The target is Fas apoptotic inhibitory molecule 1.

Target sequence: MLGGDVVAVWEVALSDGVYRIEFAHGTTTGKRIVYVNGKEVVKKDWMFKLVGKETFMIGGSNIKATINIEAVSGFSYEYSLDIDGKSLQKFVDDRAKTTKTWVFQADGTDYRVVLEKDTVDVWCNGQKMETRGEFVDDGTETHFTVGDHECCIKAVSSGKKKSGIVHSLLLDGEKIPVSTL

Starting minibinder: MTRLEELREAKEAFSRAWRLIMLLWAEEPDPAGKEELRDAFDVAMGGYKAAMIEIYRVLAEQGDPEAKRALEAFKASARRFGYDEEGRVIRRPR

Modelled complex:
């Protein structure tokens, strides 16, 4: 359930975490409140202009986020979110091309592992991991530790149809399915 | 800049190098080119491991209670992958 006068909610997946953005807008007062993961990052109790843009930062890398407020009718509004200068959908689509994400639970703890394909950087629960590389017969492995678990991301040529690289995450030797988020 | 800070910068440089070489290796179609990239990777990974070993030695000298155990674990891991305690390639895995 949305709290108070929250009128829009978005989720933005970054390598260092998932950010829930909530926007409260006063349709007559021009009030603007932005919450990022429950923390108030913008608070304006009154605004002369009832439409426009509200810009703030998300994530450890200070990614620019902009809420666009546009009028549909007198006091009815549409809200959209831009991330890093792109529509949210374009940002999500672009990110899906350059990252792989695994979400799993081990020993009662939830883990989110993200591989950035262009740098071979690995993130786990908001921390960039210390990794080690190794060659294997048909590709490479990137090794790291999560809690008490040994993890490995294997990068293997996809084979006969095209030269794409298939990435797999192993947790203590067992394969973890790729997550869409 | 302190010795520890210099070692961490060296570690990061080698880490970026071996990661980029891995990506180049994966896309190299020529077997001879793949072998040259593997040799370059071994140099970069060796430098990374040498820097990590020295970082753990410095931390242990500064009294970090877990650094000695981490140092021995890291050396054992490096040897398993064909690198000595100075980060040099002993033998390529077969």
């Amino acid at each position: 359930m949305l709290g108070g006068d929250v009128v829009a909610v978005w989720e933005v997946a970054l390598s260092d975490g998932v950010y829930r953005i909530e926007f409260a807008h006063g349709t007559t007062t021009g009030k603007r409140i932005v919450y990022v993961n429950g923390k108030e990052v913008v608070k304006k109790d009154w605004m002369f202009k009832l439409v426009g843009k509200e810009t703030f930062m998300i994530g450890g890398s200070n990614i620019k986020a902009t809420i666009n407020i546009e009028a549909v009718s007198g006091f009815s509004y549409e809200y959209s979110l831009d991330i890093d200068g792109k529509s949210l959908q374009k940002f999500v689509d672009d990110r899906a091309k350059t990252t792989k994400t695994w979400v799993f639970q081990a020993d009662g703890t939830d883990y989110r592992v993200v591989l950035e394909k262009d740098t071979v950087d690995v993130w786990c629960n908001g921390q960039k991991m210390e990794t080690r590389g190794e060659f294997v017969d048909d590709g490479t492995e990137t090794h790291f530790t999560v809690g008490d678990h040994e993890c490995c991301i294997k990068a293997v040529s996809s084979g006969k149809k095209k030269s794409g690289i298939v990435h797999s995450l192993l947790l203590d030797g067992e394969k973890i399915p790729v997550s869409t988020l | 800049m302190t010795r520890l800070e210099e070692l961490r910068e060296a570690k990061e440089a080698f880490s970026r190098a071996w990661r980029l070489i891995m990506l180049l290796w994966a896309e190299e179609p020529d077997p001879a080119g793949k072998e040259e990239l593997r040799d370059a990777f071994d140099v970069a990974m060796g430098g990374y491991k040498a820097a990590m070993i020295e970082i753990y030695r410095v931390l242990a000298e500064q009294g970090d209670p877990e650094a000695k155990r981490a140092l021995e674990a890291f050396k054992a891991s490096a040897r398993r992958f064909g690198y000595d305690e100075e980060g040099r390639v002993i033998r390529r895995p077969r």

Every structure and outcome here comes from computational prediction, not from measurement.

## Round 1: Y48R

Y48, on the binder's helix 2, lies against the target's E130 and hydrogen bonds to both that residue and the backbone of T131. Y48R is predicted to weaken binding, so the starting design remains the parent. The mutant cannot be placed reliably on the target. Arginine might seem a natural partner for glutamate, but its flexible chain probably cannot reproduce the fit of tyrosine's ring and hydroxyl.

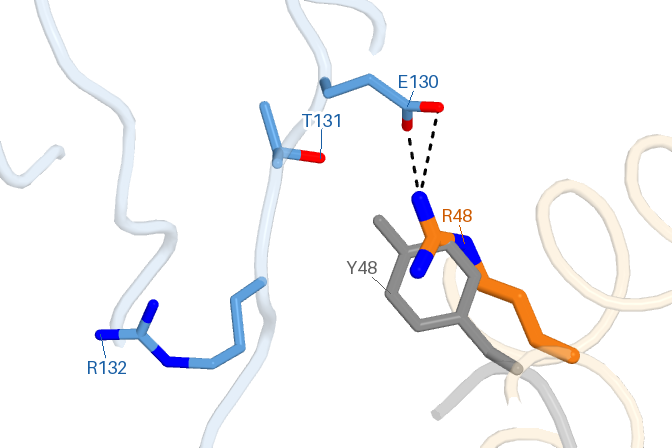
Y48R, with the old side chain in gray, the new one in orange and target residues E130, T131 and R132 in blue. These views use one predicted model apiece and draw its polar contacts as dashes; the text follows the consensus of the predictions, so the two can differ.

## Round 2: A26F

A26, on helix 1, makes no consistent contact with the target. With A26F, predicted affinity is much higher, and this design becomes the parent. The new ring rests against the target's G139, T140, A155, S157 and I165, while the binder's W25 loses touch with T140. Phenylalanine likely covers a patch of small and nonpolar residues that alanine is too short to reach.

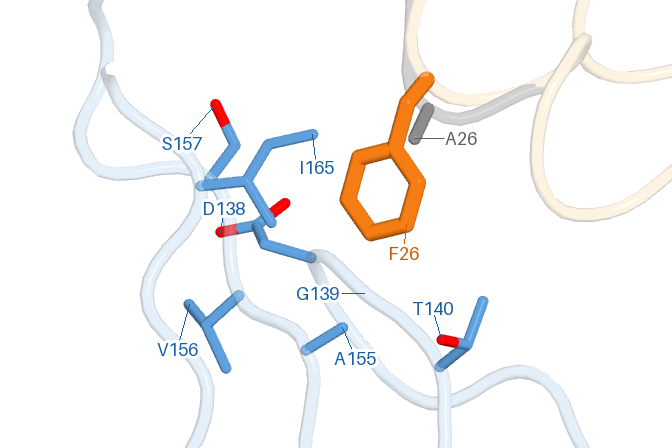
A26F beside target residues including G139, T140, A155, S157 and I165.

## Round 3: R19P

R19, on helix 1, forms a salt bridge with the target's D121, hydrogen bonds to the T119 backbone and leans on V120. R19P underperforms in silico and is dropped. Proline keeps only the V120 contact, and the binder's Y48 loses its hydrogen bond to target T131. The missing polar interactions are a likely cause, and proline may also strain the helix.

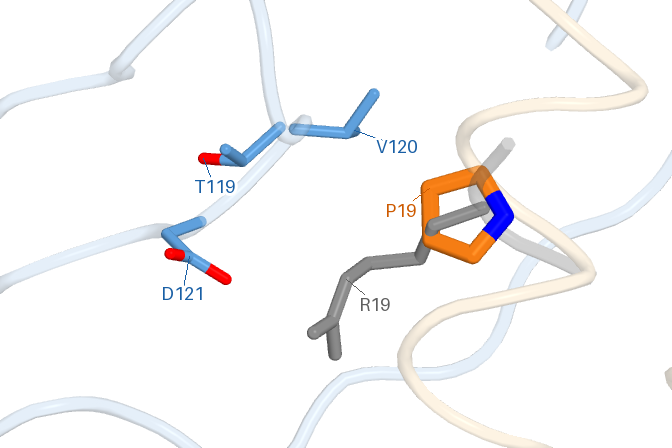
R19P with the target's T119, V120 and D121.

## Round 4: R19L

R19L swaps the same arginine, with its links to target T119, V120 and D121, for a helix-friendly hydrophobic residue. The mutant is predicted to bind far more weakly, and R19 stays. No dependable bound structure emerges. Neither leucine nor proline can supply arginine's polar interactions, though the contacts do not explain why leucine costs more.

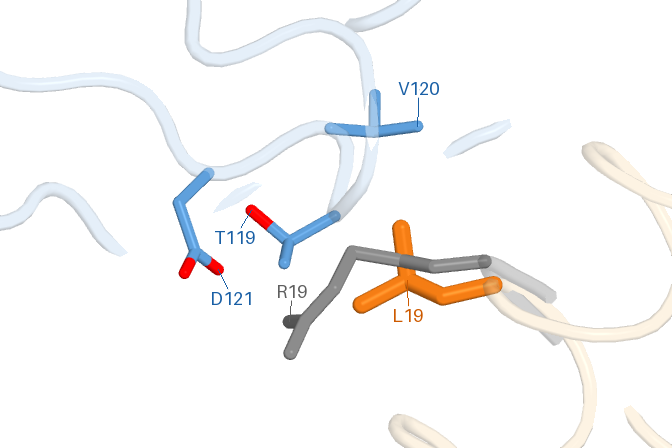
R19L with the target's T119, V120 and D121.

## Round 5: F26V

F26V shrinks the side chain covering the target's G139, T140, A155, S157 and I165. It is predicted to impair binding severely, so the parent keeps F26. The binder's placement becomes uncertain. Hydrophobicity alone seems insufficient here, probably because valine is too short to span the patch.

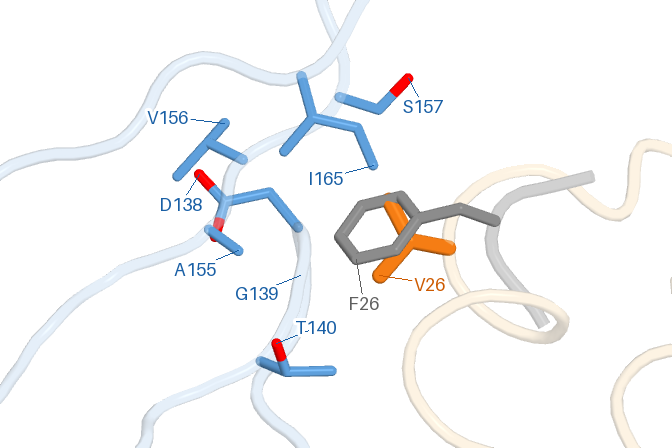
F26V near target residues including G139, T140, A155, S157 and I165.

## Round 6: E28L

E28 sits in the loop after helix 1, without a lasting partner on the target. Predicted affinity is lower for E28L, which is set aside. Leucine finds no partner either, but the binder shifts. Its W18 trades packing against target T131, R132 and G133 for contact with F135 and a hydrogen bond to the G133 backbone, and its M22 now meets G133. The effect appears to be indirect.

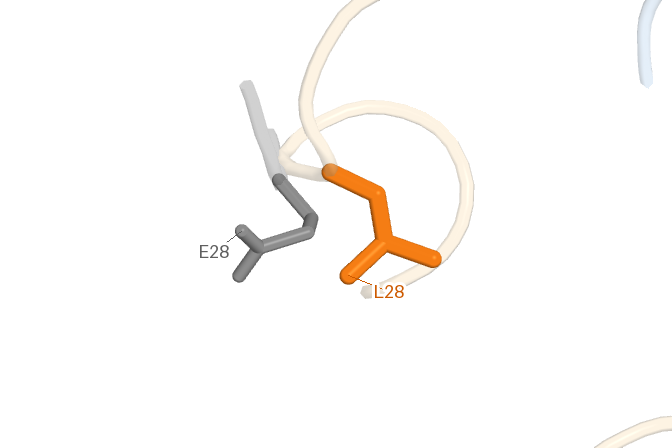
E28L, with no target residue close enough to draw.

## Round 7: E28K

E28K reverses the charge at that same unengaged loop position. Predicted binding is essentially unchanged, and the parent keeps E28. Lysine does not engage the target, although the binder's F26 picks up target V156. Taken with E28L, this suggests that the position suits a polar residue of either charge.

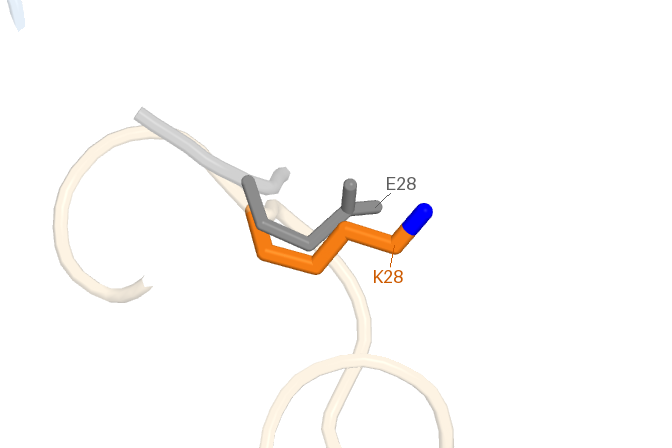
E28K, with no target residue in drawing range.

## Round 8: F26T

F26T puts a small polar residue in place of the ring that reaches from the target's G139 and T140 to A155, S157 and I165. It underperforms badly in silico and is discarded. Threonine touches only I165, while the binder's W25 regains T140. Alanine, valine and threonine all fall well short of phenylalanine, pointing to a need for a large side chain.

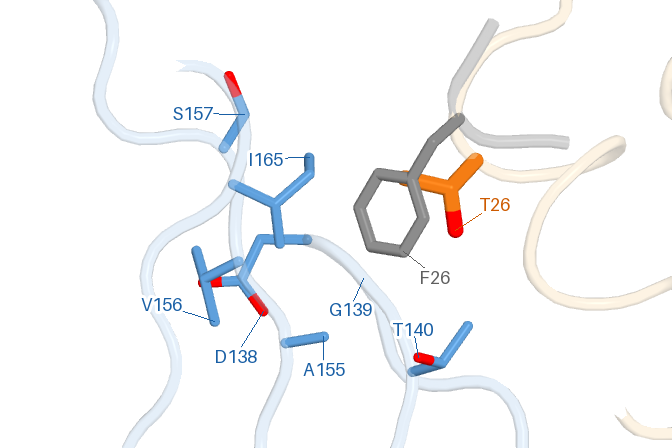
F26T alongside target residues including G139, T140, A155, S157 and I165.

## Round 9: F41Y

F41, on helix 2, lies along the target strand at G133, E134 and F135. F41Y adds a single hydroxyl. The mutation is predicted to weaken binding sharply, and F41 stays. There is no trustworthy complex to inspect, but the hydroxyl may crowd the strand or be buried without a hydrogen bond partner.

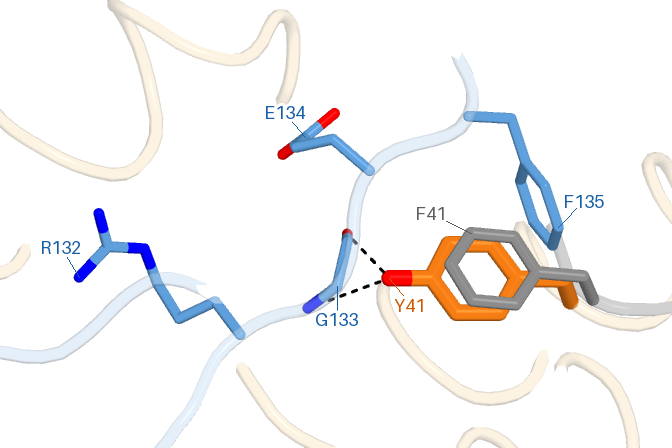
F41Y with the target's R132, G133, E134 and F135.

## Round 10: W25R

W25, on helix 1, rests against the target's F135 and G139. W25R has much lower predicted affinity and is not kept. How the mutant would sit on the target is unclear. A broad aromatic face probably suits this uncharged surface better than a flexible, charged side chain does.

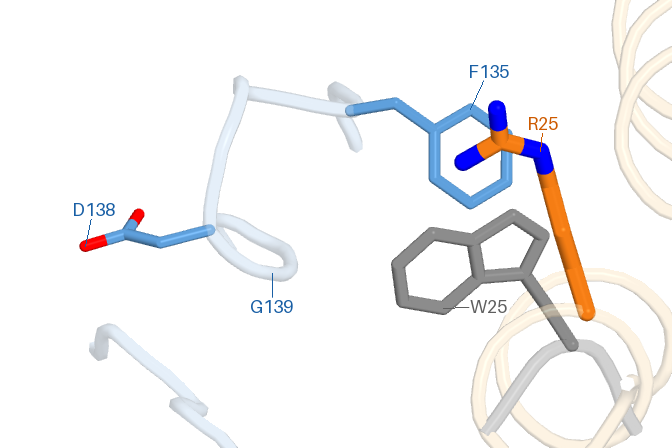
W25R with the target's F135, D138 and G139.

## Round 11: F74E

F74, on helix 3, only grazes the target's R132. F74E is predicted to strengthen binding, and it joins A26F in the parent. The glutamate forms a salt bridge with R132, and the binder's K49 now also lies against that arginine. The gain likely comes from replacing a marginal contact with a complementary charge.

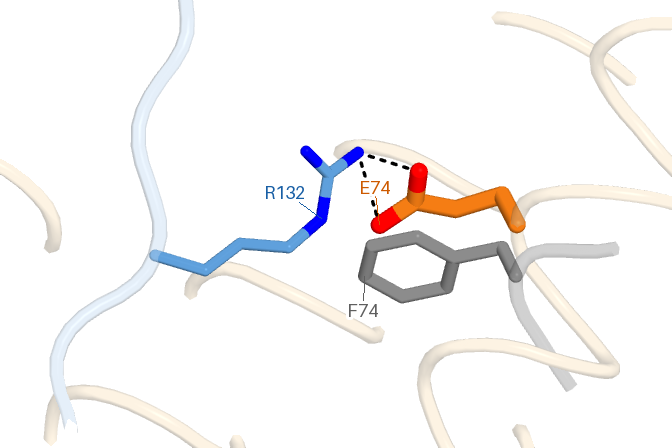
F74E and the target's R132.

## Round 12: R19L

R19L returns, now on the parent carrying E74, where R19 still engages the target's T119, V120 and D121. Once more it is predicted to impair binding heavily, and it is rejected. The bound arrangement is again unresolved. The salt bridge at target R132 apparently cannot make up for losing R19's interactions.

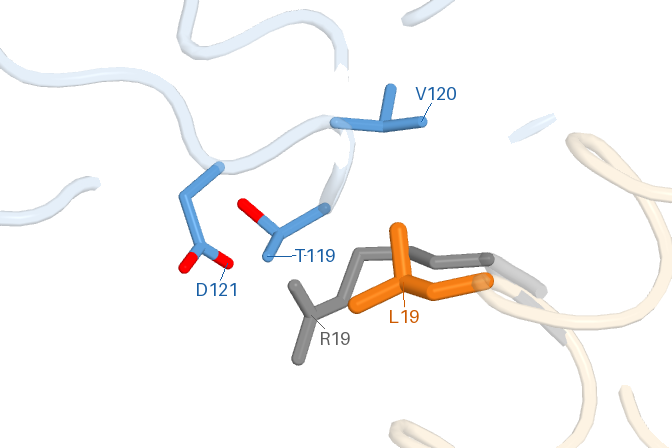
R19L beside target residues T119, V120 and D121.

## Round 13: P29Y

P29, in the loop between helices 1 and 2, makes glancing contact with the target's K160. P29Y is predicted to bind much more weakly, so proline stays. The mutant has no convincing placement, and such a light contact hardly explains the loss. Proline's rigidity may help shape the turn between the helices.

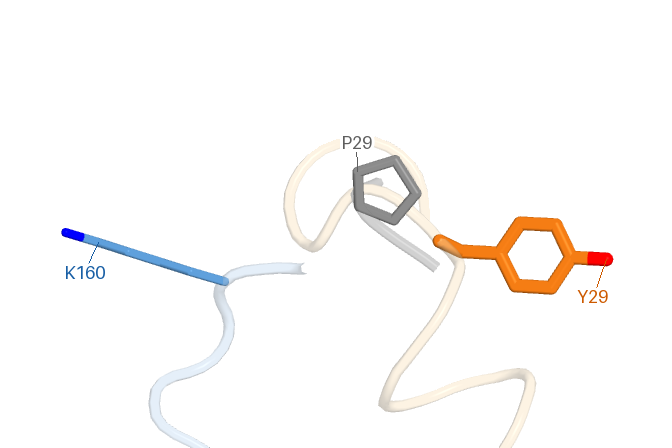
P29Y and the target's K160.

## Round 14: K49F

K49, on helix 2, presses against the target's R132, bringing positive charges close together. K49F outperforms the parent in silico and is carried forward. Phenylalanine keeps the contact with R132, which the binder's Y48 now touches too. The mutation plausibly removes repulsion while offering an aromatic face for a cation–π interaction.

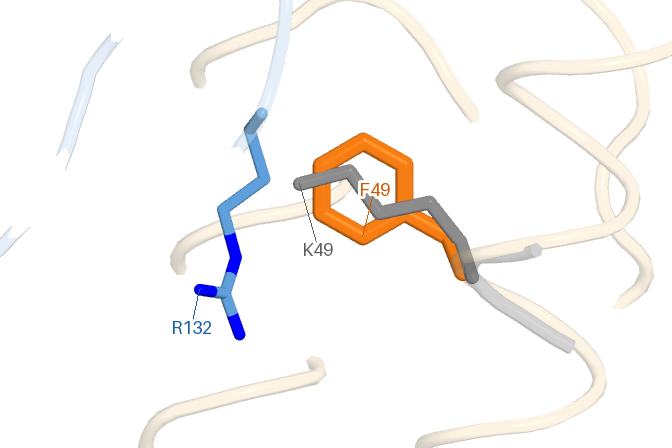
K49F and the target's R132.

## Round 15: R94H

R94, the binder's C-terminal residue, has no stable contact with the target. R94H leaves predicted affinity about where it was, and the parent is retained. Histidine is equally unengaged, which probably explains why the swap matters so little.

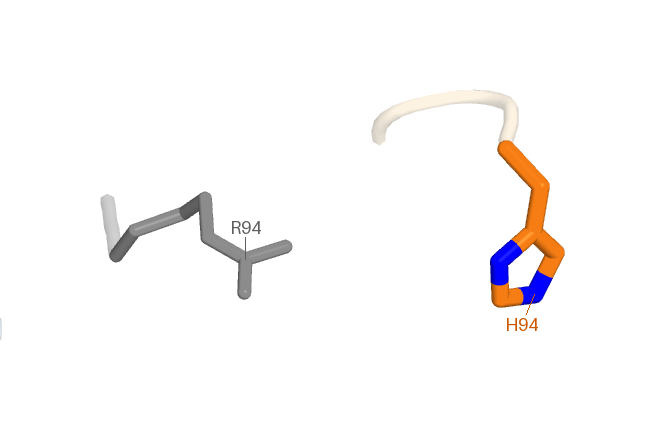
R94H, with the old binder laid onto the new pose and no target residue near enough to draw.

## Round 16: F81Y

F81, on helix 3, nestles against the target's R132, E134 and H143. F81Y is predicted to bind about as tightly as the parent and is not adopted. Tyrosine touches the same residues. Unlike position 41, this site seems to have room for a hydroxyl.

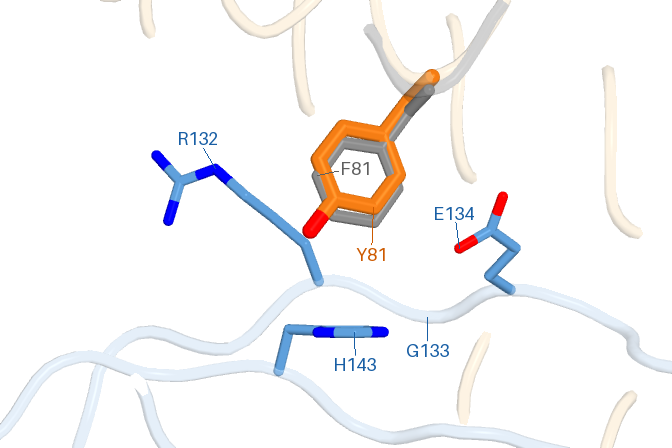
F81Y with the target's R132, G133, E134 and H143.

## What this target wants

The best design carries A26F, K49F and F74E. It is predicted to bind far more tightly than the starting design, and its interface is modelled with confidence.

Final sequence: MTRLEELREAKEAFSRAWRLIMLLWFEEPDPAGKEELRDAFDVAMGGYFAAMIEIYRVLAEQGDPEAKRALEAEKASARRFGYDEEGRVIRRPR

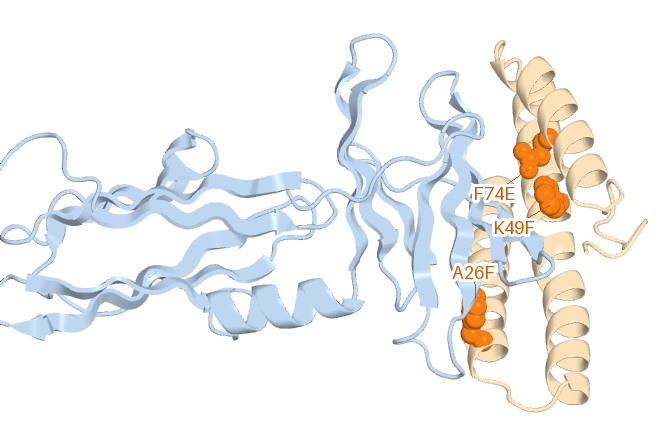
The whole final complex, with the target in pale blue, the binder in pale orange and side chains that differ from the start as orange spheres.

The predictions favor large aromatic side chains against the target's small and nonpolar residues. The binder's F26 covers the patch around target T140, A155 and I165, its W25 meets F135 and G139, and its F41 fits against G133 and F135.

They also favor well-matched partners for the target's charges: arginine at binder position 19 for D121 and the nearby backbone, and tyrosine at 48 to hydrogen bond with E130. Around target R132, they prefer glutamate at 74 and an uncharged ring at 49, with either phenylalanine or tyrosine at 81.

To preserve predicted affinity, avoid small residues at binder position 26, leucine or proline at 19, arginine at 25 or 48, a hydroxyl on the ring at 41, and lysine at 49. Even the loop after helix 1 deserves care: the predictions favor keeping position 28 polar and 29 a proline.